# Fitting a helical minibinder to SdpR

The binder studied here covers a largely helical surface of SdpR, a bacterial transcriptional repressor. Near the target's N-terminus, nonpolar side chains lie beside charged ones, and a later helical stretch supplies more hydrophobic surface.

Target sequence: MNDVFKALSDPTRRKILELLKQREMSAGEIASYFQISKPSISHHLAILKSCELVIDQREGQSIIYRLNMTVFQEAVKWIFDFCRKEEASHESEDAAFDSDVGPSDPTLR

Starting binder, 83 residues: HEELTEEEREEQERRIREEVREFLRKQVFELFQGHINGLRRQLRAARRAGASRAAIRRIKRKIRLVRRLGRLALRAIDQALAQ

Predicted complex (target, then binder):
């Protein structure tokens, strides 16, 4: 938890995660999006890997990085199990929550 | 190295926490909205194919559930990081 928060505290690491949402990439490909050295990108990737937010995989002669979808799936599953009890209690509550959406609100729709 | 006052350190931590909160809210929003959009496509296809009323209700229920889960996830992030 604290390690994940610290990993996310750096805007470069947040941008790396955004890039990896689009597709898997090598460190060199990731570095091409930034104005910092490839060794600095590799340091950021090591931090993200140590927190299990990304994983690396050898594909041929290259090391490819991607998001660790297992971590995201476990978080979603925990939230899903927590909220399943509340959903089963009353269906009309979803309508009330839908009415809480304000103008230009980025809330889920 | 420069030393921050206790007040400056606290303000920096609040700013970073807000940045992380906004980042996480964006990730949750995109994830759940993507699932909702996929289910809406399934709903439209089922209607065009003449699916039963039970099949249509099942897809609508999934949309409501995913929407509620997304709102609860956003609330959990706000509660964890608003302090």
């Amino acid at each position: 938890m604290n390690d994940v928060f610290k990993a996310l505290s750096d805007p470069t690491r947040r941008k790396i995660l955004e890039l990896l949402k689009q597709r898997e990439m090598s460190a060199g490909e990731i570095a091409s999006y930034f104005q910092i050295s490839k060794p600095s990108i590799s340091h950021h990737l090591a931090i993200l890997k140590s927190c299990e937010l990304v994983i690396d995989q050898r594909e041929g002669q290259s090391i490819i990085y991607r998001l660790n979808m297992t971590v995201f799936q476990e978080a979603v599953k925990w939230i899903f199990d927590f909220c399943r009890k509340e959903e089963a209690s009353h269906e009309s509550e979803d309508a009330a929550f839908d009415s809480d959406v304000g103008p230009s609100d980025p809330t889920l729709r | 190295h420069e030393e921050l006052t206790e007040e400056e350190r606290e303000e920096q931590e609040r700013r970073i926490r807000e940045e992380v909160r906004e980042f996480l809210r964006k990730q949750v929003f995109e994830l759940f909205q993507g699932h909702i959009n996929g289910l809406r496509r399934q709903l439209r296809a089922a209607r065009r194919a003449g699916a039963s009323r039970a099949a249509i209700r099942r897809i609508k229920r999934k949309i409501r559930l995913v929407r509620r889960l997304g709102r609860l996830a956003l609330r959990a992030i706000d509660q964890a990081l608003a302090q």

All structures and effects described come from computational prediction, and real binding may differ.

At the start, the binder's first helix sets Ile16, Arg17 and Val20 against target Phe5, and Phe23 among target Leu8, Arg14, Leu17 and Glu18. Its second helix reaches target Ile79, Cys83 and Phe97. Each trial makes three substitutions in the template, the best design so far, and they carry forward only if the variant replaces it. Residues belong to the binder unless marked as the target's.

## The first helix and the N-terminal patch

Trial 1 combines Phe23Asn, Phe29Trp and Arg68Lys, and is predicted to diminish binding sharply. No reliable pose emerges. Small, polar asparagine probably cannot replace the ring's packing against target Leu8 and Leu17, although the other substitutions may contribute.

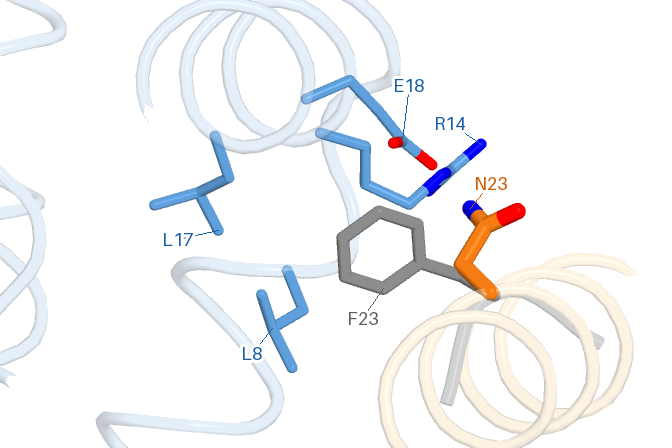
Phe23Asn on the template's pose near target Leu8, Arg14, Leu17 and Glu18, with the old side chain gray, the new orange and target residues blue. Each close-up shows one of several predicted models, with close polar atoms joined by dashes; only those that persist from model to model count as bonds in the text.

With Ile16Leu, Phe23Trp and Leu65Met, trial 2 is expected to give a weaker binder. Ile16, which meets target Phe5 and Ser9, changes shape while the ring at 23 grows. The resulting placement is uncertain, so no single cause can be assigned.

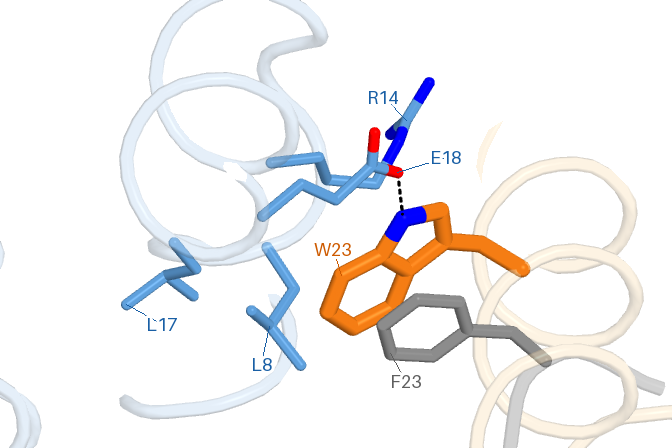
Phe23Trp beside target Leu8, Arg14, Leu17 and Glu18.

Trial 3, comprising Ile16Phe, Leu31Lys and Arg64Asp, is strongly disfavored by the calculation, which finds no convincing complex. Phenylalanine may crowd target Phe5 and Ser9, and lysine puts a charge where leucine grazes nonpolar target Val76.

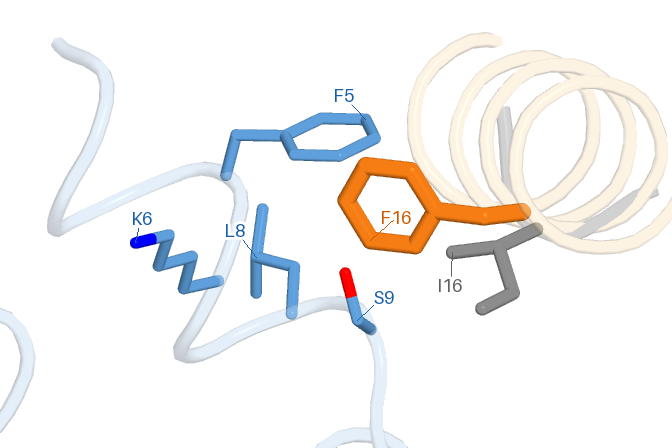
Ile16Phe on the template's pose near target Phe5, Lys6, Leu8 and Ser9.

## Across the two helical patches

In trial 4, Phe32Leu, Ile36Phe and Arg67Asn are predicted to diminish binding. All three positions acquire contacts: Leu32 with target Phe80, Phe36 with target Val101 through Pro103, and Asn67 with that valine's backbone. However, the binder shifts and Ile16 leaves target Phe5. Contacts with a probably flexible tail may be worth little.

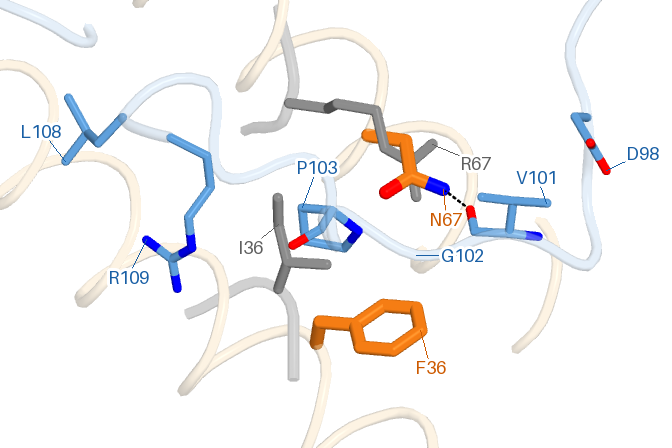
Ile36Phe and Arg67Asn near target Asp98, Val101, Gly102 and Pro103.

Trial 5 introduces His1Pro, Phe29Tyr and Leu65Ile, leaving predicted binding about the same. None of these positions holds the target steadily before or after, though Ile16 again slips off target Phe5.

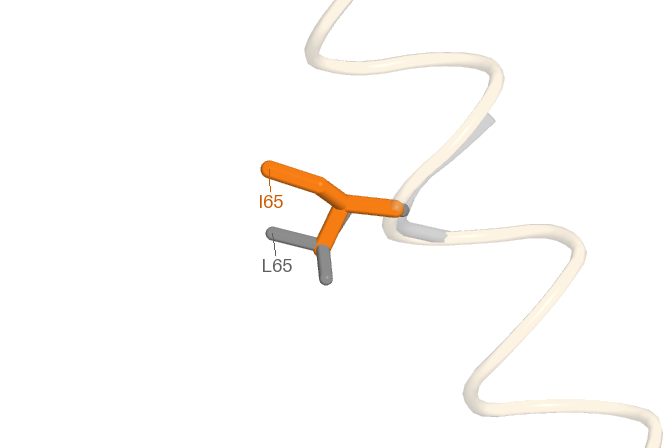
Leu65Ile in the variant's pose, with no target residue close enough to draw.

Trial 6 joins Phe23Trp, Leu31Phe and Arg68Leu, and is predicted to boost binding. Tryptophan keeps the old ring's packing and adds a hydrogen bond to target Glu18, plausibly through its indole NH. This may help offset losses: Lys26 and Gln27 give up their bonds to that glutamate, position 68 leaves target Phe97, and Phe31 has no steady partner. The variant becomes the template.

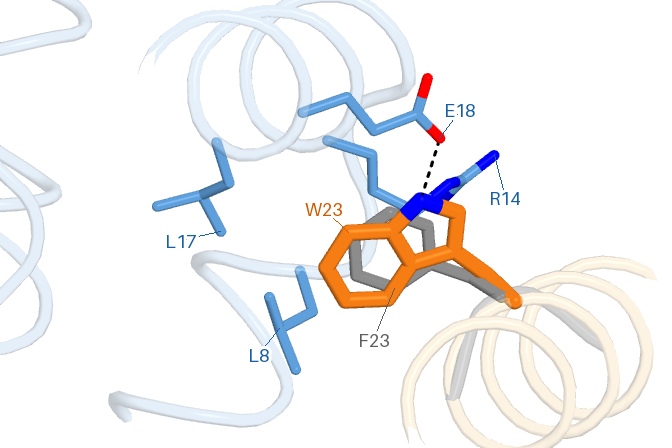
Phe23Trp in the variant's pose, among target Leu8, Arg14, Leu17 and Glu18.

Carrying Val20Leu, Arg61Glu and Val66Ile, the trial 7 variant is expected to be a much weaker binder. It cannot be placed reliably. Of the three original residues only Val20 has steady contacts, with target Phe5 and Leu8, suggesting a space too tight for leucine.

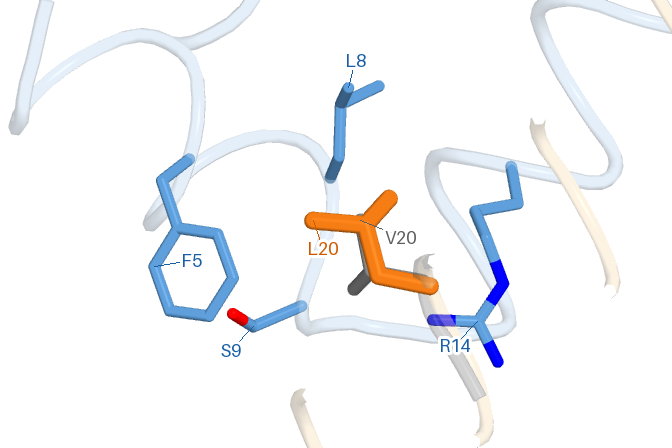
Val20Leu on the template's pose near target Phe5, Leu8, Ser9 and Arg14.

Ile16Thr, Leu69Met and Leu72Val, in trial 8, are favored by the calculation. Thr16 preserves the contact with target Ser9. Whereas Leu69 meets only target Cys83, the longer, flexible methionine also reaches target Ile79 and Phe80. As the binder shifts, Val72 gains target Phe82 and Cys83, and Leu65 gains target Phe80. Broader hydrophobic packing is the likely benefit, and all three substitutions enter the template.

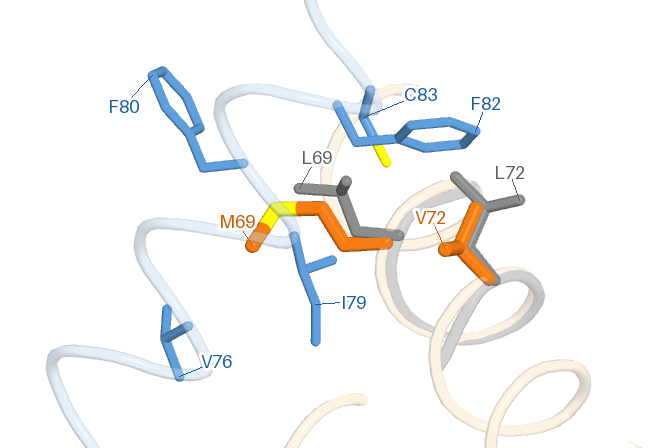
Leu69Met and Leu72Val near target Val76, Ile79, Phe80, Phe82 and Cys83.

Trial 9 makes Glu19Asp, Leu24Met and Phe31Leu, and is predicted to diminish binding greatly. The shorter aspartate loses the salt bridge to target Arg14. Phe31, which now rests against target Phe72 and Val76, gives way to a leucine that only brushes the former. Met24 retains target Leu8, but Leu65 and Met69 lose target Phe80. Reduced reach at 19 and 31 may be responsible.

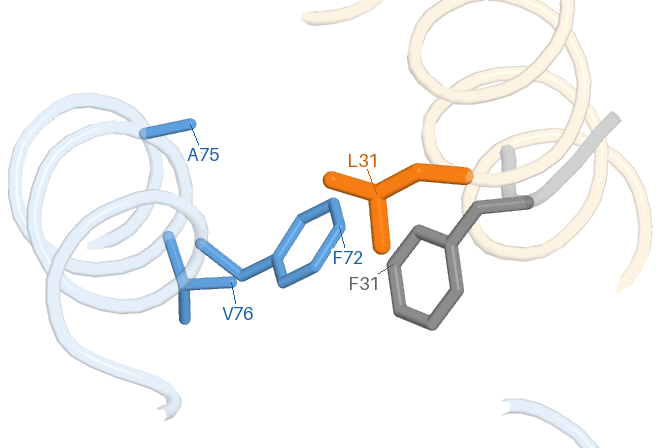
Phe31Leu beside target Phe72, Ala75 and Val76.

In trial 10, Trp23Phe, Lys60Ala and Leu68Arg are expected to yield a weaker binder. Phenylalanine keeps the same neighbors but cannot hydrogen-bond to target Glu18. Arg68 trades packing against target Cys83 for a salt bridge to target Glu87, and Lys26 pairs with target Glu18 again. These charge pairs apparently do not repay the losses.

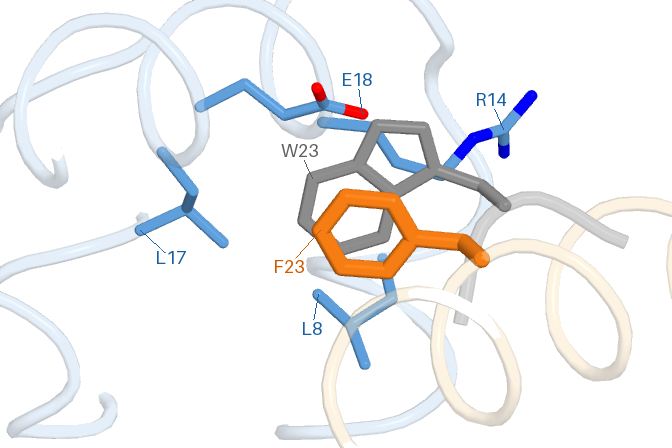
Trp23Phe among target Leu8, Arg14, Leu17 and Glu18.

## The target's tail and the charged rim

Trial 11 brings Gly38Ala, Arg40Lys and Arg67Lys, with essentially no change in predicted binding. Arg67 only skims target Leu108, whereas Lys67 lies against target Phe97 and forms a salt bridge with target Asp98. Ala38 and Lys40 have no steady partners. Extra contacts toward the target's C-terminus again seem to add little.

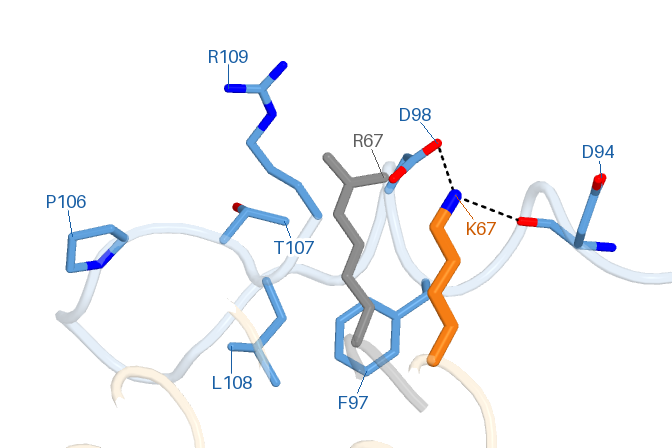
Arg67Lys near target Asp94, Phe97, Asp98 and Leu108.

Glu19Gln, Gln27Glu and Arg67Val make up trial 12, which the calculation strongly disfavors. Neutral Gln19 cannot keep the salt bridge to target Arg14. Glu27 turns a hydrogen bond with target Lys21 into a salt bridge, but sits near target Glu18, where repulsion is likely. Val67 meets target Pro103, while Leu65 loses target Phe80.

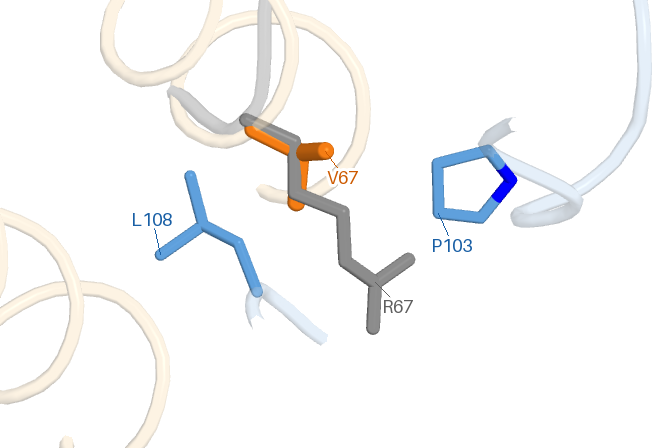
Arg67Val in the variant's pose, near target Pro103 and Leu108.

Trial 13 combines His35Ala, Arg40Lys and Ala76Leu, and is expected to give a stronger binder. The contacts do not explain why: position 35 still has no steady partner, Lys40 grazes target Arg109 as arginine does, and Leu76 only just reaches target Trp78. Alanine's preference for helices might contribute. This variant becomes the template.

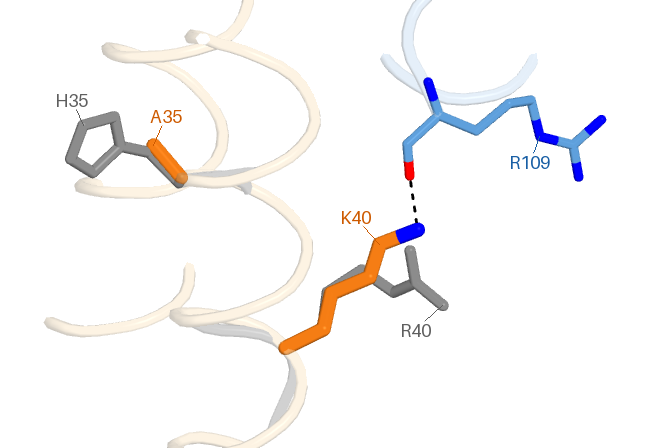
Arg40Lys and His35Ala in the variant's pose, with target Arg109.

With Val28Ala, Phe29Ile and Arg67Lys, trial 14 is about level with the template in the calculation. Positions 28 and 29 make no steady contact in either form, and 67 gives up only glancing contacts with target Leu108 and Arg109.

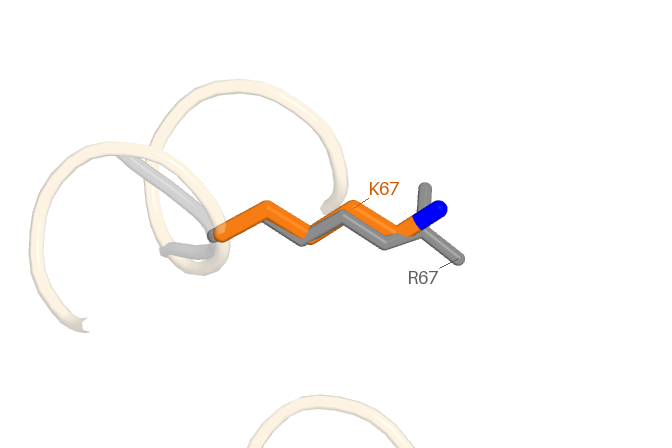
Arg67Lys in the variant's pose, with no target residue within drawing distance.

## The second helix and its neighbors

In trial 15, Lys60Glu, Arg67Leu and Arg71His are predicted to diminish binding markedly. The original residues touch the target lightly at most, yet the binder moves, separating Arg64 from target Glu87, Leu65 from target Phe80 and Leu68 from target Cys83. Removing positive charge near the target's acidic C-terminal region is a possible cause.

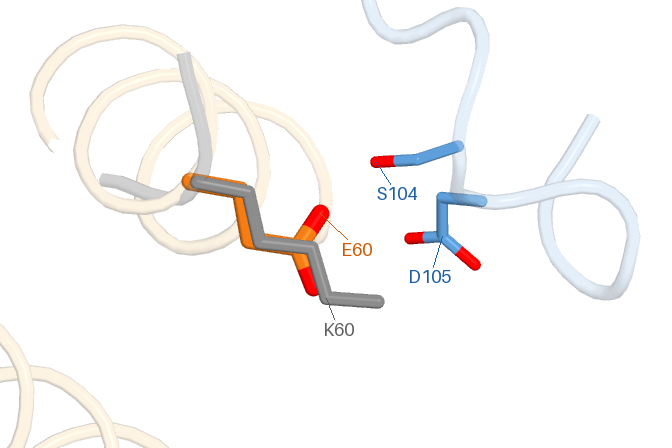
Lys60Glu in the variant's pose, near target Ser104 and Asp105.

Trial 16 applies Glu19Tyr, Leu65Met and Leu81Glu, and the product is expected to be a far weaker binder. No dependable pose is found. Each substitution alters a contact residue: Glu19 pairs with target Arg14, Leu65 lies against target Phe80 and Cys83, and Leu81 covers target Phe5. Losing the salt bridge and placing a charge beside an aromatic ring could both be costly.

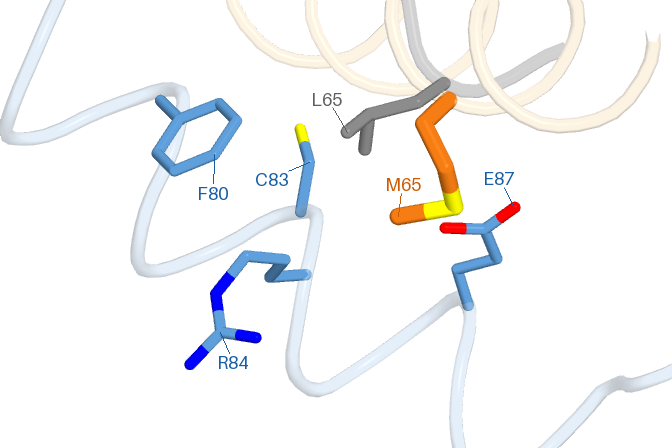
Leu65Met on the template's pose near target Phe80, Cys83, Arg84 and Glu87.

## The whole interface

The best design overall comes from trial 13 and is expected to be a much stronger binder than the start. It carries Ile16Thr, Phe23Trp, Leu31Phe, His35Ala, Arg40Lys, Arg68Leu, Leu69Met, Leu72Val and Ala76Leu.

Final binder: HEELTEEEREEQERRTREEVREWLRKQVFEFFQGAINGLKRQLRAARRAGASRAAIRRIKRKIRLVRLMGRVALRLIDQALAQ

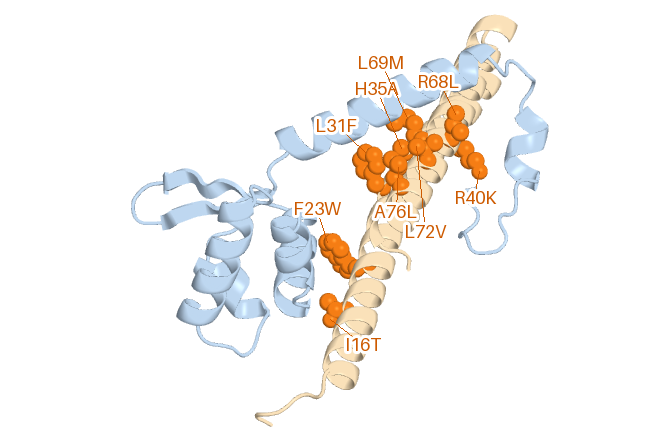
The final complex, with the target pale blue, the binder pale orange and side chains that differ from the start as orange spheres.

Because substitutions come in groups, preferences at single positions remain inferences. On the first helix, the predictions favor a compact valine at 20 against target Phe5 and Leu8, tryptophan at 23 to pack and hydrogen-bond to target Glu18, and an aromatic ring at 31 against target Phe72. Beside these, Glu19 has the length and charge to pair with target Arg14, while Gln27 and Glu30 engage target Lys21.

On the second helix, they favor nonpolar Leu65, Leu68, Met69 and Val72 over the patch formed by target Ile79, Phe80, Phe82 and Cys83, with Leu81 against target Phe5 and Arg64 facing target Glu87 and Asp94. They disfavor variants that replace Glu19, enlarge Val20, put a small polar residue at 23, add charge at 27, 31 or 81, or strip positive charge from 60, 67 and 71 together. Extra contacts with the target's tail bring no evident predicted gain.